Substitutions in a nanobody against an XRE-family transcriptional regulator

The target is a transcriptional regulator with an XRE-family HTH domain from Nitrobacteraceae.

Target sequence: MRKAGDDIVKDTFGRKVRELRLSLSMSQADLADRTETRQAFISEIERGEANPTLDSILRIATALGVEVVELFDSRQ

Starting nanobody, numbered sequentially along the chain: QVQLQESGGGLVQAGGSLRLSCAASGSISSSAAMGWYRQAPGKQREFVAISNNRYSTYAGSVKGRFTISRDNAKNTVYLQMNSLEPEDTAVYYCNVVNRRRQYWGQGTQVTVSA

A model of the two together, with the target as the first chain:
């Protein structure tokens, strides 16, 4: 369940990361390895609960093989 | 469709070096991730390194010894492996994530003898 007043940008980012990761058949652990982060942080990102740095966002886009802007496209 | 061709594997003594290459056919996005995984007998496949020309990420066990690089004109990713140890013995697989699809090579054997 998303928090009341959640940043729509964080929600969009988390949803896009999850969708792309799953479409690539990656586990959260796999994505964590590719981004030099912890699985728990990937989980927090996907739930819209993290405040990642720009560097983290760039590493995630790299690992998923997309441009950063695709991770913030709110269209579903 | 992307097809991957690895080369450069072989037998080397501990402390030695090898350079792996993986050439990708087809159109590769500038944002595509190209990299390497490995699998030793009886173990799970594990991440080694990945790059998209802006960032390179390494597994902790290979940092400082392995270097990933790309030649975009040839759609080729390289893994320079220095200071090889017997524990680096594995089949190394090229991995490409391009345009929302993941591709794997057939693998190249690296064997490091004591």
């Amino acid at each position: 369940m998303r928090k009341a007043g959640d940043d729509i940008v964080k929600d969009t980012f988390g949803r896009k990361v999850r969708e792309l990761r799953l479409s690539l058949s990656m586990s959260q652990a796999d994505l964590a390895d590719r981004t030099e982060t912890r699985q728990a942080f990937i989980s927090e990102i996907e739930r819209g609960e993290a405040n990642p740095t720009l560097d983290s966002i760039l590493r995630i886009a790299t690992a998923l093989g997309v441009e950063v802007v695709e991770l913030f496209d709110s269209r579903q | 469709q992307v097809q991957l061709q690895e080369s450069g594997g072989g037998l080397v003594q501990a402390g030695g070096s090898l350079r792996l290459s993986c050439a990708a056919s087809g159109s590769i996005s500038s944002s595509a991730a190209m990299g390497w995984y490995r699998q030793a007998p009886g173990k799970q496949r594990e991440f080694v390194a990945i790059s998209n020309n802006r960032y390179s990420t390494y597994a902790g066990s290979v940092k400082g010894r392995f270097t990933i690089s790309r030649d975009n004109a040839k759609n080729t990713v390289y893994l320079q492996m220095n200071s090889l140890e017997p524990e680096d013995t594995a089949v190394y697989y090229c991995n490409v994530v391009n345009r929302r699809r993941q591709y794997w090579g057939q693998g190249t054997q690296v064997t490091v003898s004591a």

All structures and effects on binding described here are predicted by computation, and none has been measured in the laboratory.

The first design combines S31R in CDR1 with R100M in CDR3, and predicted affinity decreases sharply. In the starting nanobody, S31 hydrogen-bonds to the backbone of target G65 and lies against V66 and E67. Binder R100, though close to the like charge of target K16, rests on L20 and forms a salt bridge with E70. The variant cannot be placed reliably, so crowding at position 31 and loss of the salt bridge are only possible explanations.

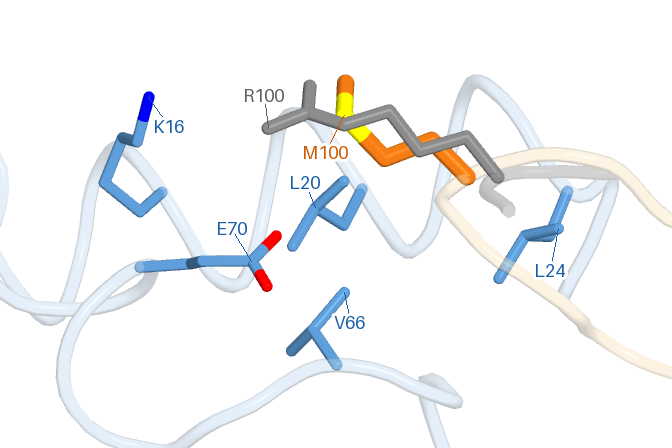
R100M is shown with target K16, L20 and E70, with the old side chain in gray, the new one in orange and target residues in blue. Throughout, dashed lines are the polar contacts of just the one model drawn; a bond that most other predictions lack is treated as absent in the text.

Pairing S30A in CDR1 with N95I in CDR3 is predicted to impair binding. Position 30 only grazes target E67 with either side chain. Binder N95, however, hydrogen-bonds to target R34, which the nonpolar isoleucine side chain cannot do. Binder T57 also loses its hydrogen bonds to target R34 and R59. A new salt bridge from binder R99 to target E70 and added packing by binder V97 apparently do not compensate.

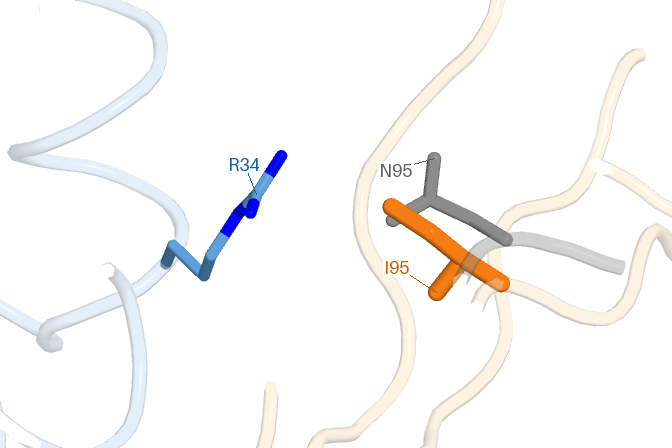
N95I is shown beside target R34.

With Y55S alone, in CDR2, the design ranks lower than the parent sequence. The tyrosine lies against target L58 and hydrogen-bonds to target D55, whereas serine makes no lasting contact. Nearby binder T57 again loses its hold on target R34 and R59, suggesting that a side chain long enough to reach this helix helps seat CDR2.

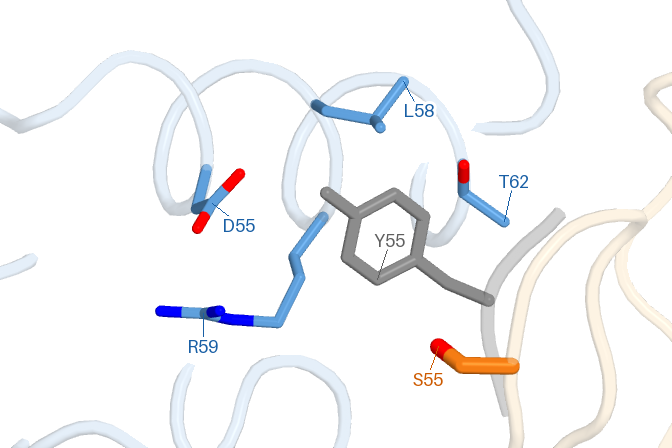
Y55S is shown with target D55, L58, R59 and T62.

The CDR2 substitutions R54K and Y55K are together predicted to be highly damaging. They replace an arginine that pairs with target E67 and the ring that covers target L58. Lysine at 55 might be repelled by target R59, but the variant has no dependable binding geometry in which to check this.

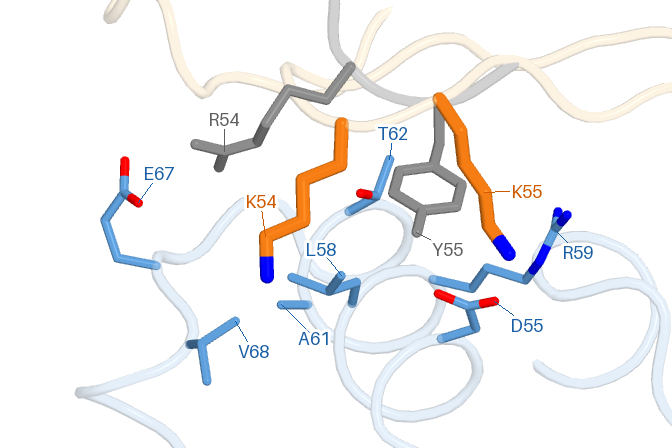
R54K and Y55K are overlaid on the parent pose near target D55, L58, R59 and E67.

When S31P in CDR1 accompanies T57M in CDR2, the modelled interface deteriorates. Proline has no hydrogen-bond donor and gives up the serine's contacts with the target G65–E67 loop. Methionine lies against target R59 and T62 but lacks the threonine's hydrogen bonds, and binder I50 and N95 disengage from target R34. Either substitution could be responsible.

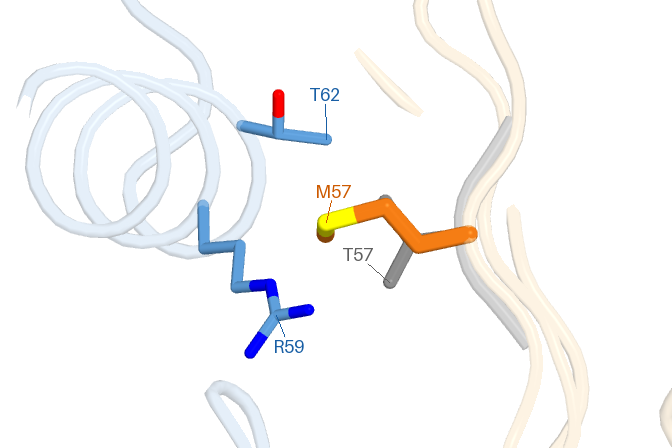
T57M is shown near target R59 and T62, with the parent binder overlaid on the new pose.

A33S, in CDR1, is predicted to improve binding. Alanine only brushes target T62, A63 and G65, while serine hydrogen-bonds to target R34. The hydroxyl probably helps by giving that arginine another polar partner with little added bulk. A33S becomes part of the parent sequence.

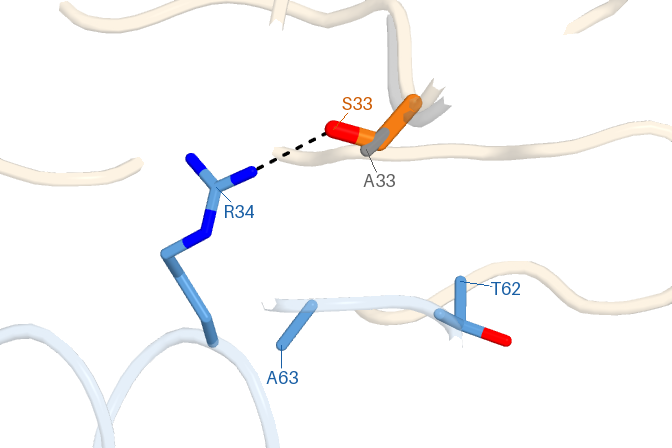
A33S is shown with target R34, T62 and A63.

On this background, S31R with N95G ranks far lower. Glycine removes the amide that bonds to target R34, and arginine replaces the small serine fitted against the target G65–E67 loop. No reliable complex emerges. Both designs containing S31R fare badly, although neither separates it from its companion substitution.

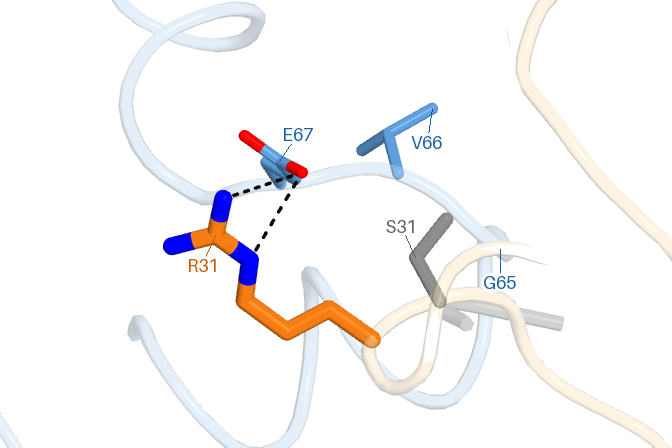
S31R is shown beside target G65, V66 and E67.

V97M, in CDR3, is predicted to impair binding severely. The valine makes a hydrophobic contact with target L24, and the methionine variant has no well-defined placement. Since methionine is also nonpolar, the difficulty probably lies in its greater length or different shape.

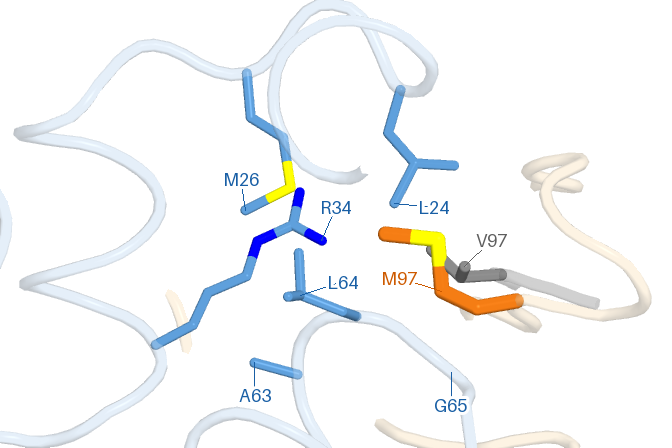
V97M is shown among target L24, M26, R34 and L64.

With V97H at the same position, predicted affinity also decreases steeply, and the binding geometry is again uncertain. Histidine is larger and more polar than the valine that meets target L24. Together, the two substitutions suggest a site suited to a compact hydrophobic side chain.

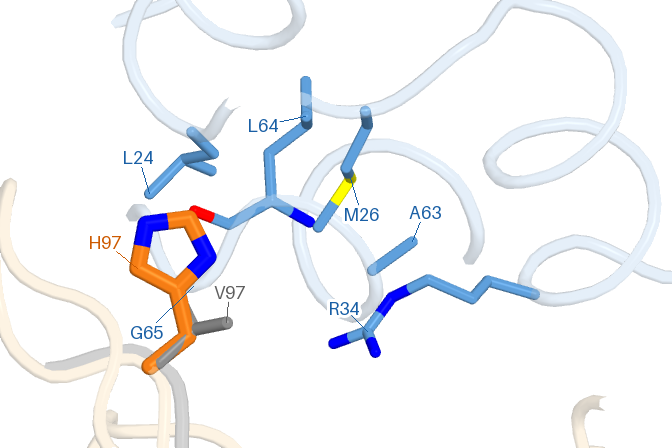
V97H is overlaid on the parent pose among target L24, M26, R34 and L64.

Combining Y55M and T57S in CDR2 is predicted to be advantageous. In the parent sequence, Y55 rests on target L58, and T57 lies along target R34, T35 and E36 without hydrogen bonding. The flexible methionine covers both target L58 and R59, while serine keeps the E36 contact and hydrogen-bonds to R59 and the R34 backbone. The gain may come from packing, polar contacts or both, and the pair is carried forward.

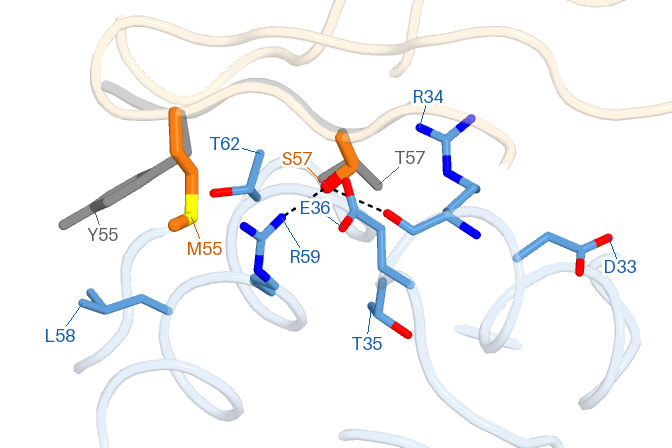
Y55M and T57S are shown with target R34, E36, L58 and R59.

A design carrying I50H, N52Y and S57H in CDR2 and Q102I in CDR3 ranks far below the new parent sequence. Three rings replace side chains that meet target R34, R59, T62 and A63, and isoleucine removes the amide that bonds to the target L24 backbone. Crowding is plausible, but the complex is too uncertain to assign a cause.

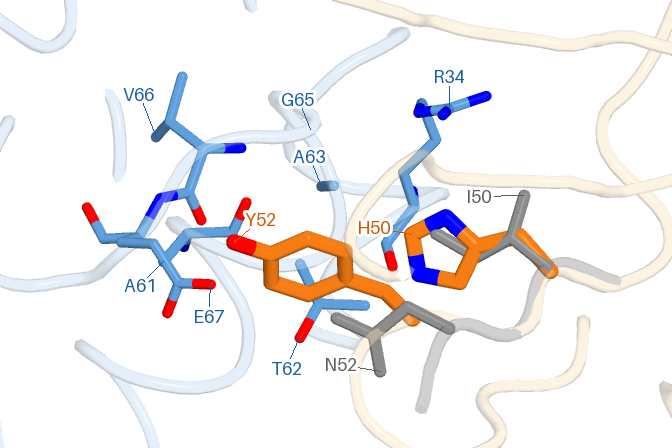
I50H and N52Y are overlaid on the parent pose near target R34, T62 and A63.

With N52T alone, the modelled interface deteriorates markedly. Threonine still touches target T62 but loses the asparagine's hydrogen bond to it. Binder S31 no longer lies against target V66 and E67, and binder M55 leaves target L58, while new contacts include framework Y37 with target D30. The longer reach of the asparagine amide therefore seems to help hold the nanobody in register.

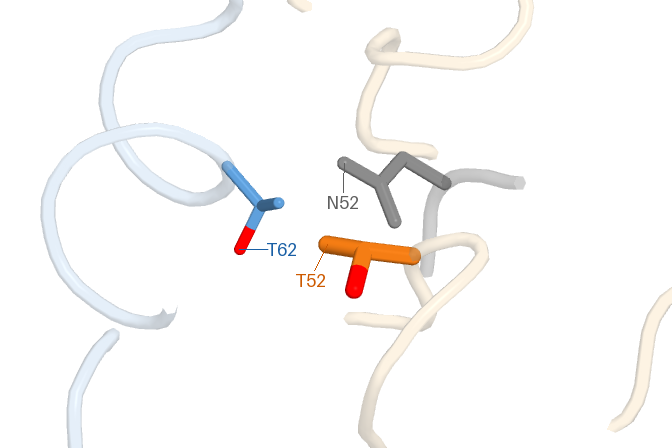
N52T is shown beside target T62.

When I50V, R54V and S56A in CDR2 are combined with N98Q in CDR3, predicted affinity increases. V50 still contacts target R34, A56 keeps a backbone hydrogen bond to target R59, and Q98 only skims target G65. The salt bridge from binder R54 to target E67 disappears, as does the bond from binder S57 to the target R34 backbone. In exchange, binder S33 bonds to the target T62 backbone, and binder V97 and Q102 gain packing against target L64 and L24, respectively. A closer fit of CDR1 and CDR3 may explain the gain, though no single substitution can be credited. All four enter the parent sequence.

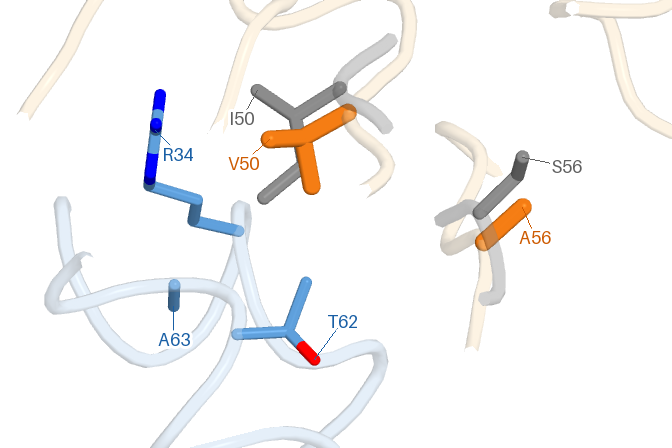
I50V and S56A are shown with target R34, T62 and A63.

V50D in CDR2 together with R101I in CDR3 is predicted to be very damaging. The aspartate does form a salt bridge with target R34, but binder S33 loses its bond to the target T62 backbone. Position 101 stays at the margin of target L24. One interpretation is that stripping water from the carboxylate costs more than the salt bridge returns, although R101I may also contribute.

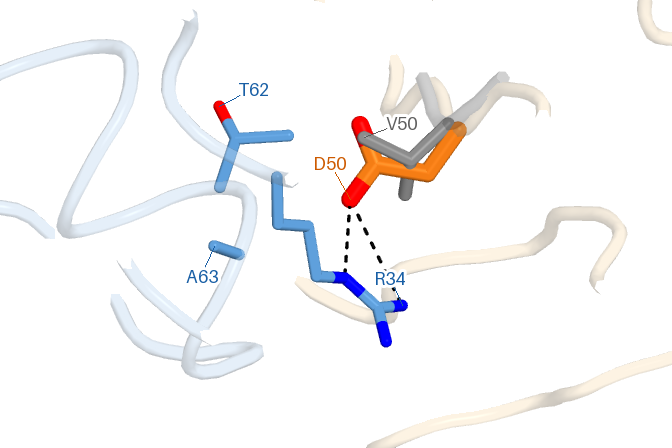
V50D is shown with target R34, T62 and A63.

The single CDR1 substitution S33Q ranks much lower. Glutamine keeps a hydrogen bond to target R34 and presses against A63, but loses the bond to the T62 backbone. As with N52T, binder S31 and M55 lose packing while framework Y37 meets target D30. The longer side chain appears to shift the nanobody away from the fit that serine allows.

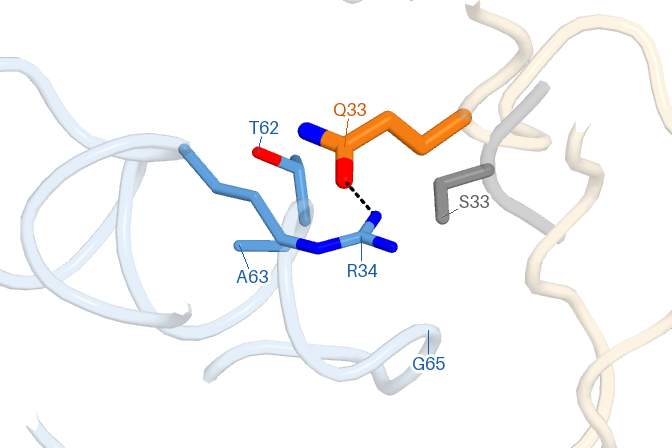
S33Q is shown among target R34, T62, A63 and G65.

I28V in CDR1, combined with N52D, M55D and S57T in CDR2, is predicted to impair binding greatly. Position 28 makes no persistent contact before or after. Binder D52 loses the hydrogen bond to target T62, binder D55 gives up the methionine's packing on target L58 and R59, and binder T57 loses the bond to R59. CDR1 contacts are lost too, and new backbone bonds from CDR3 to target G65 seem insufficient to offset the damage.

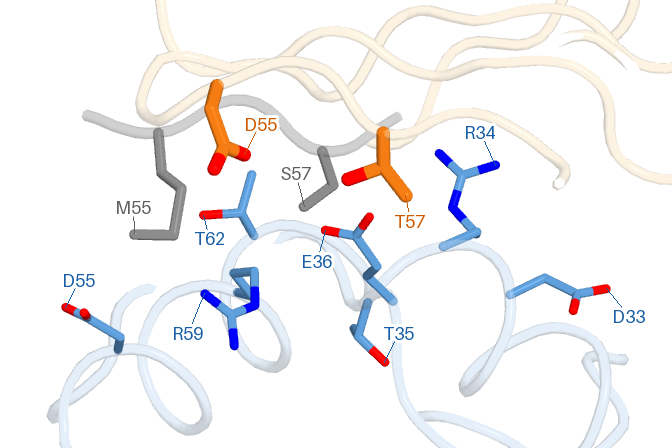
M55D and S57T are shown with target E36, D55, R59 and T62.

With S31F, M55Y, Y58L and R100G, spread over all three CDRs, predicted affinity decreases substantially. Phenylalanine stays against target V66 and E67 but lacks the bond to G65, and glycine forfeits the contacts with target L20 and E70. Backbone hydrogen bonds from binder positions 58 and 56 to target E36 and R59, respectively, also disappear. The restored tyrosine bonds to target D55 and R59, so the losses elsewhere are the likelier explanation.

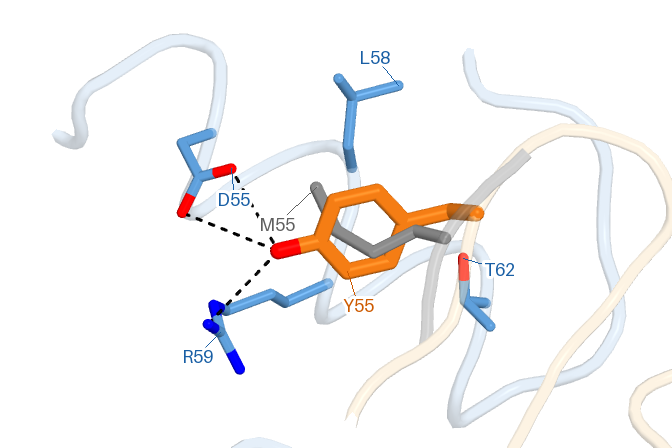
M55Y is shown with target D55, L58, R59 and T62.

The best design overall carries A33S, I50V, R54V, Y55M, S56A, T57S and N98Q. It ranks far higher than the starting nanobody, and its interface is predicted with confidence.

Its sequence is: QVQLQESGGGLVQAGGSLRLSCAASGSISSSASMGWYRQAPGKQREFVAVSNNVMASYAGSVKGRFTISRDNAKNTVYLQMNSLEPEDTAVYYCNVVQRRRQYWGQGTQVTVSA

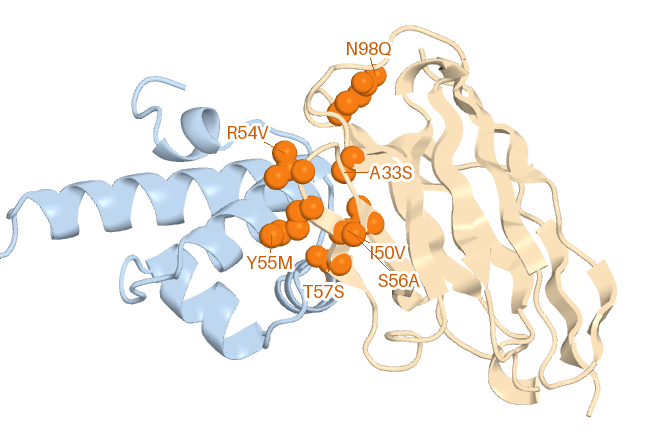
The whole final complex is shown with the target in pale blue, the binder in pale orange and side chains that differ from the start as orange spheres.

The predictions favor a binder that surrounds target R34 with neutral hydrogen-bonding partners (S33, Y37 and N95) and nonpolar packing (F47 and V50). Along the target helix bearing L58, R59 and T62, they favor asparagine at binder position 52, a long hydrophobic side chain at 55 and a small hydroxyl at 57. A compact valine at 97 suits target L24 and L64, with binder Q102 bonding to the L24 backbone. Binder S31 holds the target G65–E67 loop, while binder K63 and R100 pair with target E36 and E70, respectively. A salt bridge to target E67 appears dispensable.

Single substitutions give the clearest evidence on what to avoid: the predictions disfavor enlarging S33 or V97, shortening N52 to threonine and cutting position 55 back to serine. Combined substitutions argue more tentatively against bulk at 31, charge at 50 or 55, and removal of N95 or R100. Overall, they favor modest side chains that preserve the fit of the whole interface over a new local contact that disturbs it.